Minibinder variants against a ricin B lectin domain-containing protein from Tulosesus angulatus

Target sequence: MGFNDPQVIKNIAFGNRVADLKADEINAPVIGWTFNGGANQQWTLEPEHGKEYKISTTADGNVVYVSSKDPAAGDNLTVGGESSVYTVQEYNGFYHLAPPNSISIDAEDGTILYWTLSNAANGTKITLKPANNTVNQLWALNAA

Starting binder: MTKFEQLVKLVKQFYNSTNKELAKIKDEYKNSGGAMTEEEYERQVDALYDTRPEFVKKKEKEMQ

A model of the two together, with the target as the first chain:
Amino acid sequence: MGFNDPQVIKNIAFGNRVADLKADEINAPVIGWTFNGGANQQWTLEPEHGKEYKISTTADGNVVYVSSKDPAAGDNLTVGGESSVYTVQEYNGFYHLAPPNSISIDAEDGTILYWTLSNAANGTKITLKPANNTVNQLWALNAA
Amino acid sequence: MTKFEQLVKLVKQFYNSTNKELAKIKDEYKNSGGAMTEEEYERQVDALYDTRPEFVKKKEKEMQ
């Protein structure tokens, strides 16, 4: 069972804020924005292995991918031609979204990083943050 | 059940209780033929969810 239709990725903490590509801002960040149904709020989840997906949208007719090459706490999510594989992990009917290799197997302080929206203001950048048991890190996936 | 799991279930209940009103706002926007602007749609959606950040913040404090 996969995500056959484009998805709206809705943050459950802050009203009707969804993942939105701000393609005309430098580094093309993914931000939180009030849902409006625009193409830049519709994301294709391309299955890889298990619960792992490449995540893409379109900008000016081109497919662009969310990328986290060396994921670290505090990183903004940005898009481009290269992709990363994200784990889409269910939790009580919602989802955490984690970049590849977000846990250090060798470290006693290994930490899962999740897509996090920290503020309700439109334009707030979605960032990677350590798992912190907040609803800021949970997302609903709805077919567009 | 952990305190975080309880919080998530309360947020889910809030969304479930507002789904009908959200759908109504979306239908009014869709069916307005432009009479309801995108700005007014966004305002009504935000007003619907205004209490959720406070509800979430209150419950998170209680979990500390």

The binder starts with two helices against the target. Helix 1 meets target K10, I12 and a largely hydrophobic patch around Y91, F94, V135 and L138. Helix 2 reaches V135 and the target stretch from K10 to R17. All structures, and all gains, losses and ties, are computational estimates rather than measurements. Each variant is compared with the parent sequence, meaning the best design so far.

1. Entry for Y15F; predicted binding probably deteriorates. In helix 1, F15 still packs against target K10 and I12 and adds F94, but loses the tyrosine's hydrogen bond to the I12 backbone. The missing hydroxyl may account for the difference. Y15 stays.

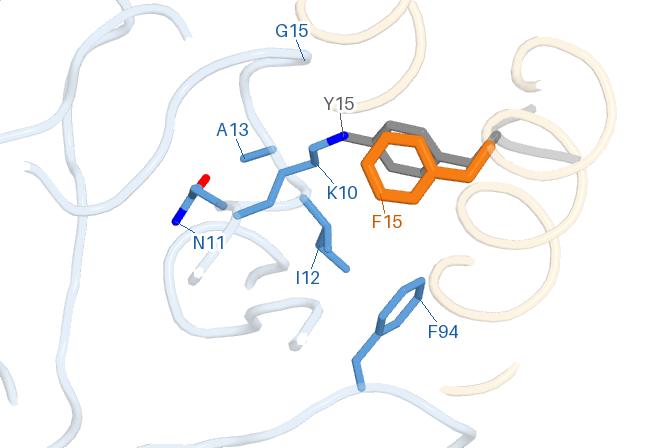
Y15F near target K10, I12 and F94, with the old side chain gray, the new one orange and target residues blue. Each close-up shows one of several predicted models, with close polar atoms joined by dashes; the text counts only contacts that most of the models share.

2. Evaluated D46S. This variant is predicted to bind far more strongly than the parent sequence. In helix 2, D46 forms a salt bridge with target R17, whereas S46 has no lasting contact. On helix 1, binder K9 and K12 gain packing against target N92 and G93, respectively. Release from R17 may let the binder settle into a better position. D46S is carried forward.

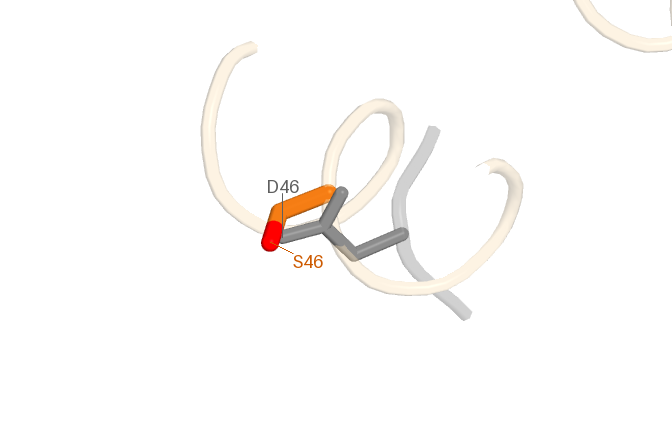
D46S, with the old binder laid onto the new pose and no target residue close enough to draw.

3. With P53I, the binder's predicted hold on the target tightens. In helix 2, proline contacts target F14, while isoleucine covers both F14 and G15. Binder Y15 gains a hydrogen bond to target N142, and binder Y49 and V56 pick up target G15 and A13. Broader packing and a more regular helix without proline could both contribute. P53I is carried forward.

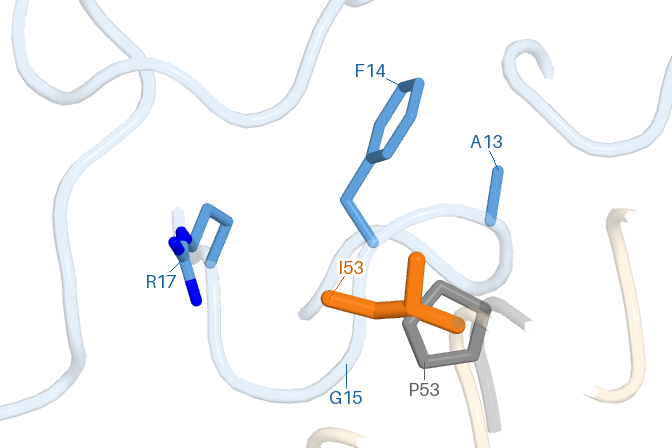
P53I beside target A13, F14 and G15.

4. Entry for V8F, K12Q, I53D and E60Q; predicted binding deteriorates sharply. The variant has no reliable placement, so its contacts cannot be read. In the parent sequence, V8 sits against target Y91, F94 and L138, K12 against G93 and F94, I53 against F14 and G15, and E60 against V135. Crowding at binder position 8 or a charge at 53 could be responsible, but neither is isolated. All four are dropped.

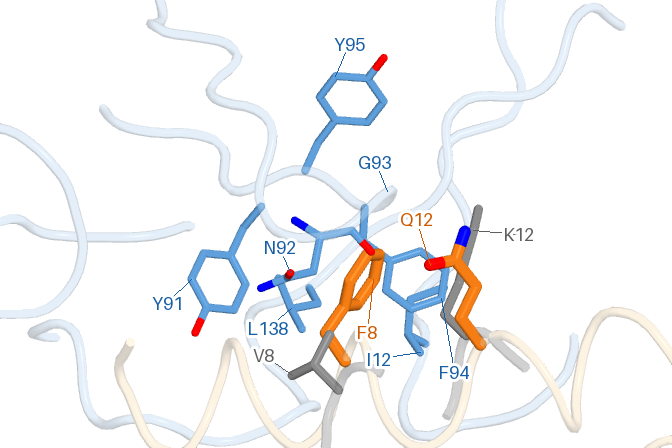
V8F and K12Q laid onto the earlier design's pose, near target Y91, G93, F94 and L138.

5. Evaluated K12R, F14A, S17A and S46D. This variant is expected to bind about as strongly as the parent sequence. R12 keeps target F94 but loses the lysine's packing and backbone hydrogen bond with G93. Binder positions 14, 17 and 46 have no persistent contact before or after. Aspartate returns to 46 without its salt bridge, suggesting that the earlier gain reflects positioning more than a need for serine. None is kept.

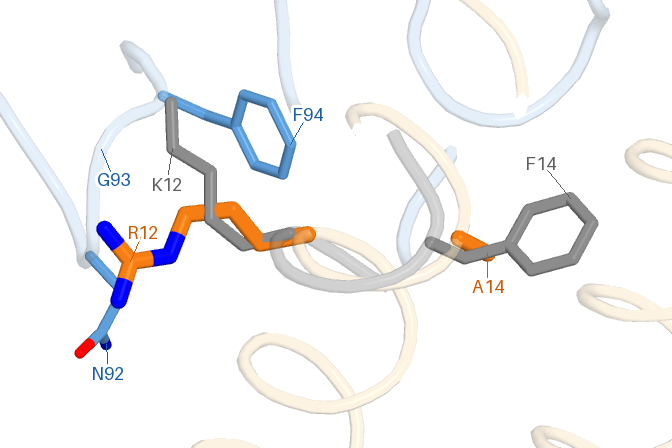
Binder replacements K12R and F14A, shown with target N92, G93 and F94.

6. With E60W, the predicted hold loosens greatly. E60, near the end of helix 2, packs against target V135 and hydrogen-bonds to its backbone. The tryptophan variant cannot be placed with confidence, perhaps because the large, rigid ring does not fit beside this loop. E60 stays.

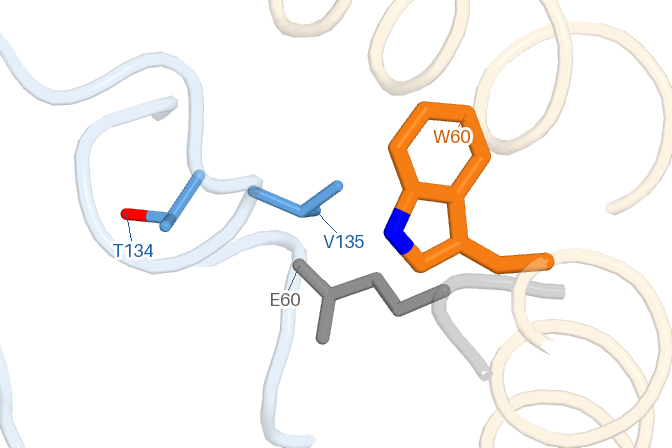
E60W laid onto the earlier design's pose, beside target T134 and V135.

7. Entry for K12F, N19E, Y29H and R52Y; predicted binding improves. F12 lays a nonpolar ring against target G93 and F94, giving up the lysine's hydrogen bond. E19 forms a salt bridge with target K10, where asparagine had no stable contact. R52 sits close to that same positive K10; Y52 removes the like charge, packs against target I12, F14 and G15, and hydrogen-bonds to the I12 backbone. Binder position 29 stays out of contact. Better packing and charge matching are plausible causes, though their shares are unknown. All four are carried forward.

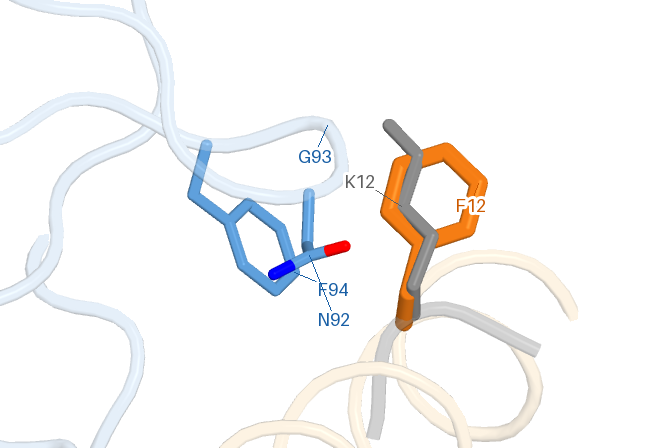
K12F beside target N92, G93 and F94.

8. Evaluated F4S, E5S, Y49L and I53W. This variant is predicted to bind far more weakly than the parent sequence. F4 packs against target Y91, N133 and T134, whereas S4 only grazes the first two. S5 gains a hydrogen bond to target N92. L49 keeps target N16 but loses G15, and W53 reaches A120 as well as F14. Binder Y52 and V56 lose their packing on target I12 and V135, respectively. Lost nonpolar contact seems to outweigh the additions, but no single replacement can be blamed. All are dropped.

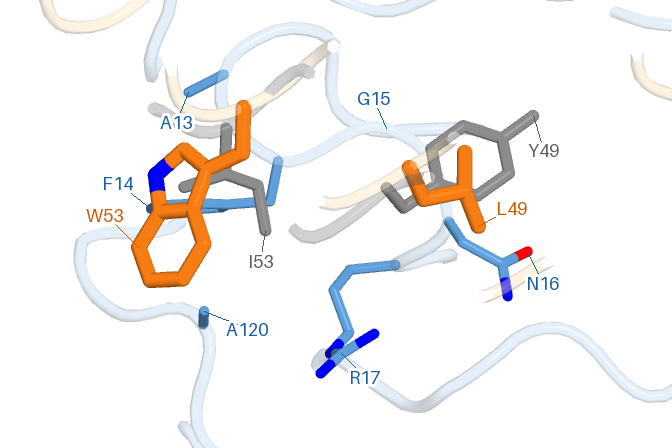
I53W and Y49L near target F14, G15, N16 and A120.

9. With F12M, the predicted hold is essentially unchanged. Methionine covers target G93 and F94 as phenylalanine does, although binder V8 and K9 lose target N92. An aromatic ring appears unnecessary here. F12 stays.

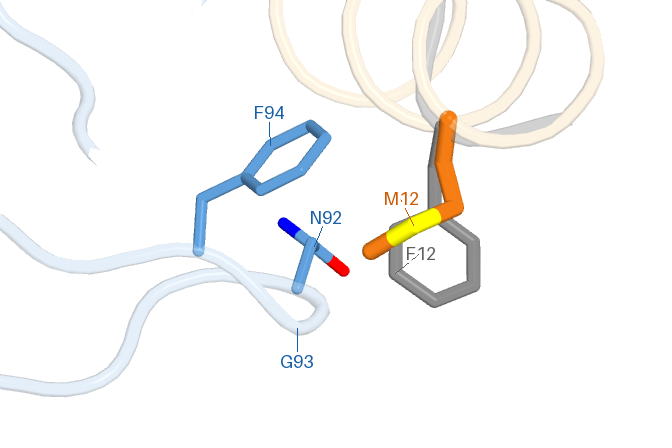
F12M beside target G93 and F94.

10. Entry for E5Q; predicted binding stays about level. Both side chains only brush target Y91 and N92 from helix 1, so the charge probably matters little. E5 stays.

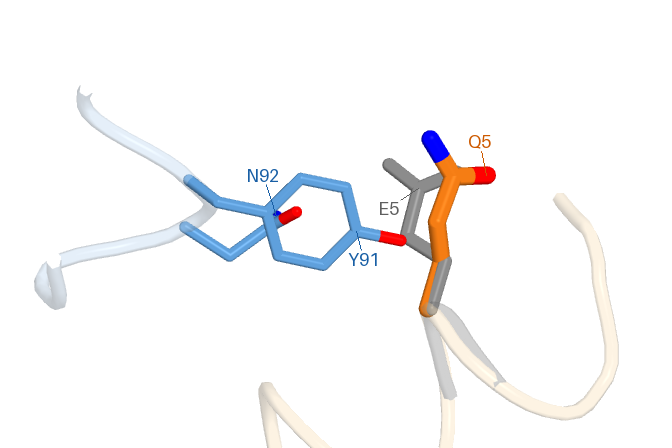
E5Q near target Y91 and N92.

11. Evaluated Q13R, L22Y, E39A and E42D. This variant is expected to bind about as well as the parent sequence. None of the original side chains maintains a target contact, and among the new ones only Y22 skims the target, at F35. These positions seem to lie outside the working interface. None is kept.

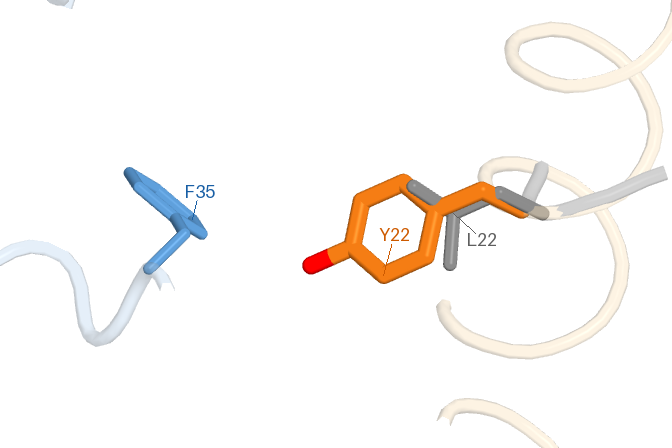
L22Y near target F35.

12. With F4Y, L7N, E19K and V56M, the predicted hold loosens greatly. Y4 keeps target Y91 and N133 but loses T134. N7 gives up the leucine's packing on target V135, and M56 moves from V135 to I12, although binder M63 now reaches V135. K19 breaks the salt bridge with target K10 and only grazes N142. Disturbed packing around V135 and the charge reversal are both candidate causes. All four are dropped.

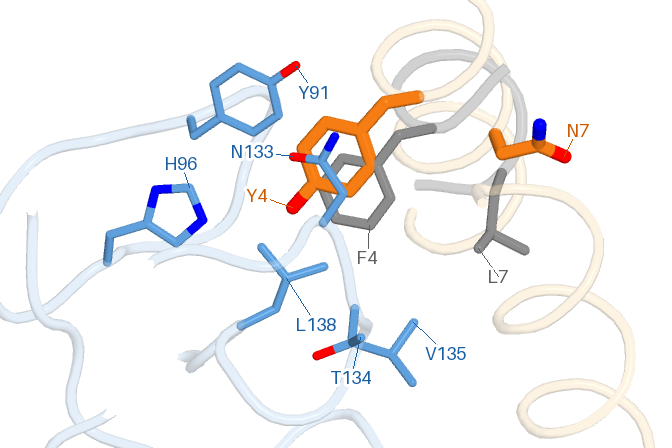
F4Y and L7N near target Y91, N133, T134 and V135.

13. Entry for V8W; predicted binding deteriorates sharply. V8 nestles among target Y91, N92, F94 and L138, and tryptophan no longer contacts L138. Binder K9, F12 and V56 lose target N92, G93 and V135, respectively, despite new contacts from binder V11 and Y15. The ring is probably too large for this space and displaces the helices. V8 stays.

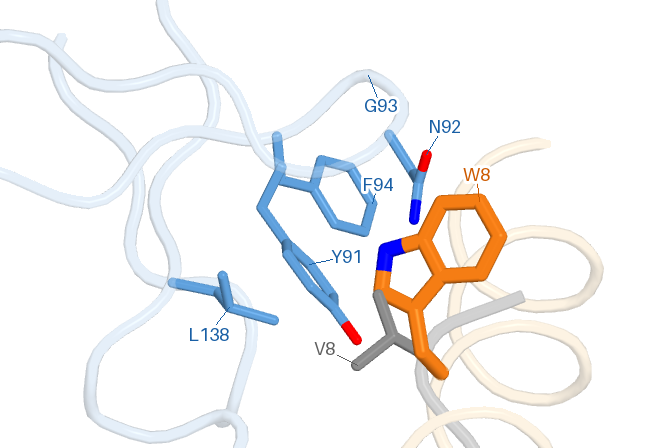
V8W among target Y91, N92, F94 and L138.

14. Evaluated K9A. This variant is predicted to bind about as strongly as the parent sequence. Alanine loses the lysine's packing against target N92, which suggests that this contact contributes little. K9 stays.

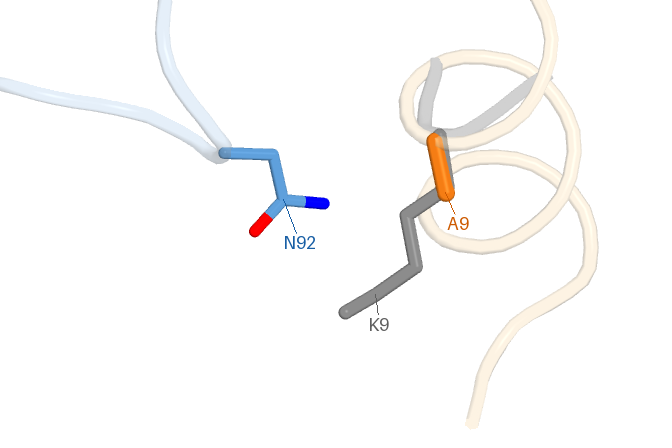
K9A near target N92.

15. With Y49F, the predicted hold stays much the same. Either ring packs from helix 2 against target G15 and N16, so the hydroxyl appears dispensable. Y49 stays.

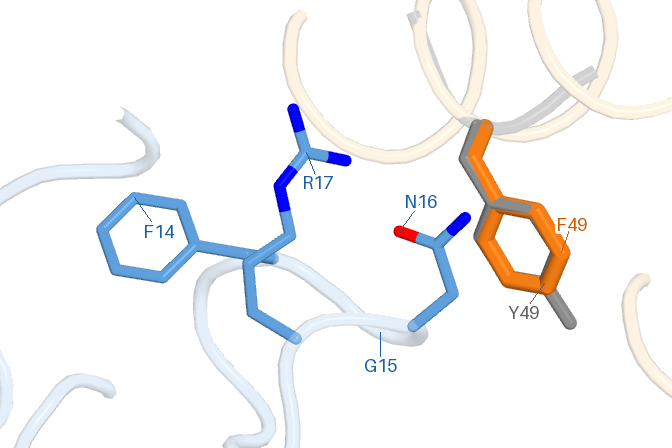
Y49F beside target G15 and N16.

16. Entry for E5M; predicted binding persists largely unchanged. Like glutamate and glutamine, methionine makes only glancing contact with target Y91 and N92, so its nonpolar chain apparently finds little to cover. E5 stays.

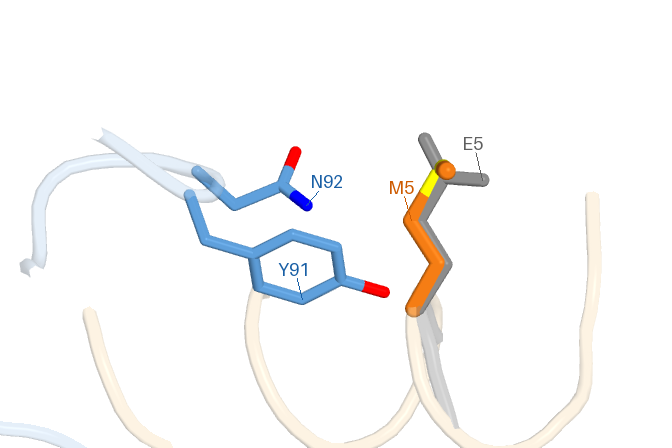
E5M near target Y91 and N92.

17. Evaluated M63H. This variant is expected to bind on a par with the parent sequence. At the tip of helix 2, methionine just reaches target N133 and histidine has no lasting contact, so there is probably little to lose. M63 stays.

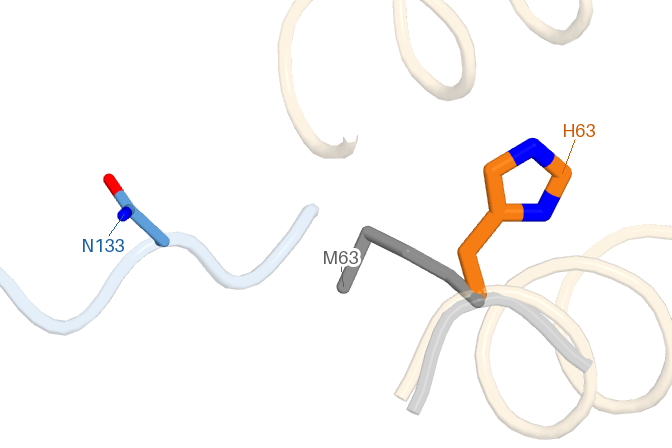
M63H near target N133.

18. With E19N, the predicted hold is about the same. Restoring asparagine removes the salt bridge to target K10. That bridge is therefore unlikely to be the main source of the gain in variant 7. E19 stays.

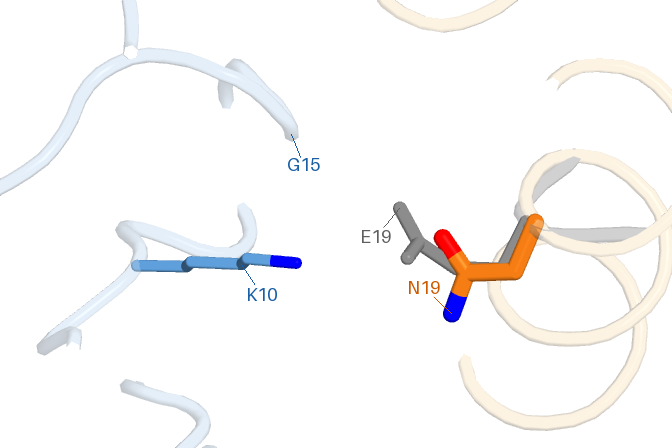
E19N near target K10 and G15.

19. Entry for E60M; predicted binding remains about level. Methionine trades the hydrogen bond to the target V135 backbone for packing against that residue, while binder V56 loses its contact there. The hydrogen bond appears replaceable, which points to bulk or shape as the difficulty with tryptophan. E60 stays.

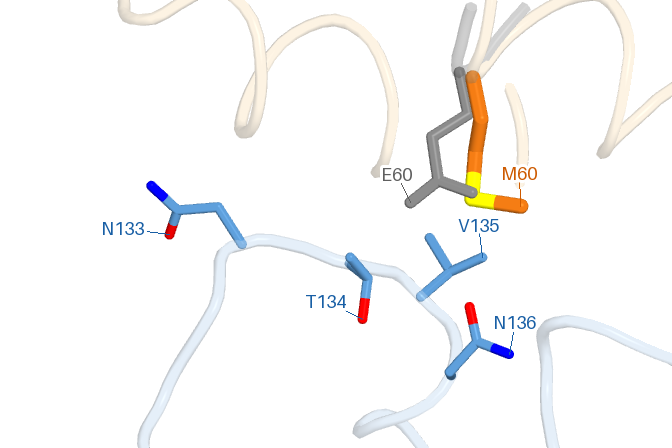
E60M beside target T134, V135 and N136.

The best design overall is variant 7, which carries K12F, N19E, Y29H, D46S, R52Y and P53I. It is predicted to bind far more strongly than the starting binder, with a confidently modelled interface.

Final binder: MTKFEQLVKLVFQFYNSTEKELAKIKDEHKNSGGAMTEEEYERQVSALYDTYIEFVKKKEKEMQ

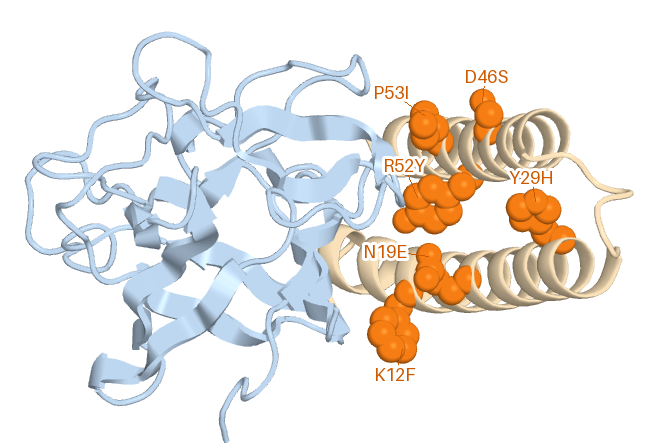
The final complex, with the target pale blue, the binder pale orange and side chains that differ from the start as orange spheres.

The predictions favor closely fitted nonpolar side chains over the target's Y91, F94, V135 and L138. On helix 1, that means a compact valine at position 8 and phenylalanine or methionine at 12. Binder F4, L7 and V56 complete this face, although they are changed only in groups. Tyrosine is tentatively preferred at binder 15, even though its original hydrogen bond is absent from the final model.

Along the target's I12 to N16 loop, the predictions favor an aromatic ring at binder 49, tyrosine at 52 as part of a combined change, and isoleucine over proline at 53. Binder 60 accepts glutamate or methionine beside target V135, and positions 5, 9 and 63 tolerate the replacements tried. Salt bridges appear less important: the one to target K10 is dispensable, and the one to R17 is lost in a large predicted gain. The clearest thing to avoid is tryptophan at binder 8 or 60. Small or polar side chains at 4, 7 or 53, and positive charge near target K10, also warrant caution, on the weaker evidence of combined replacements.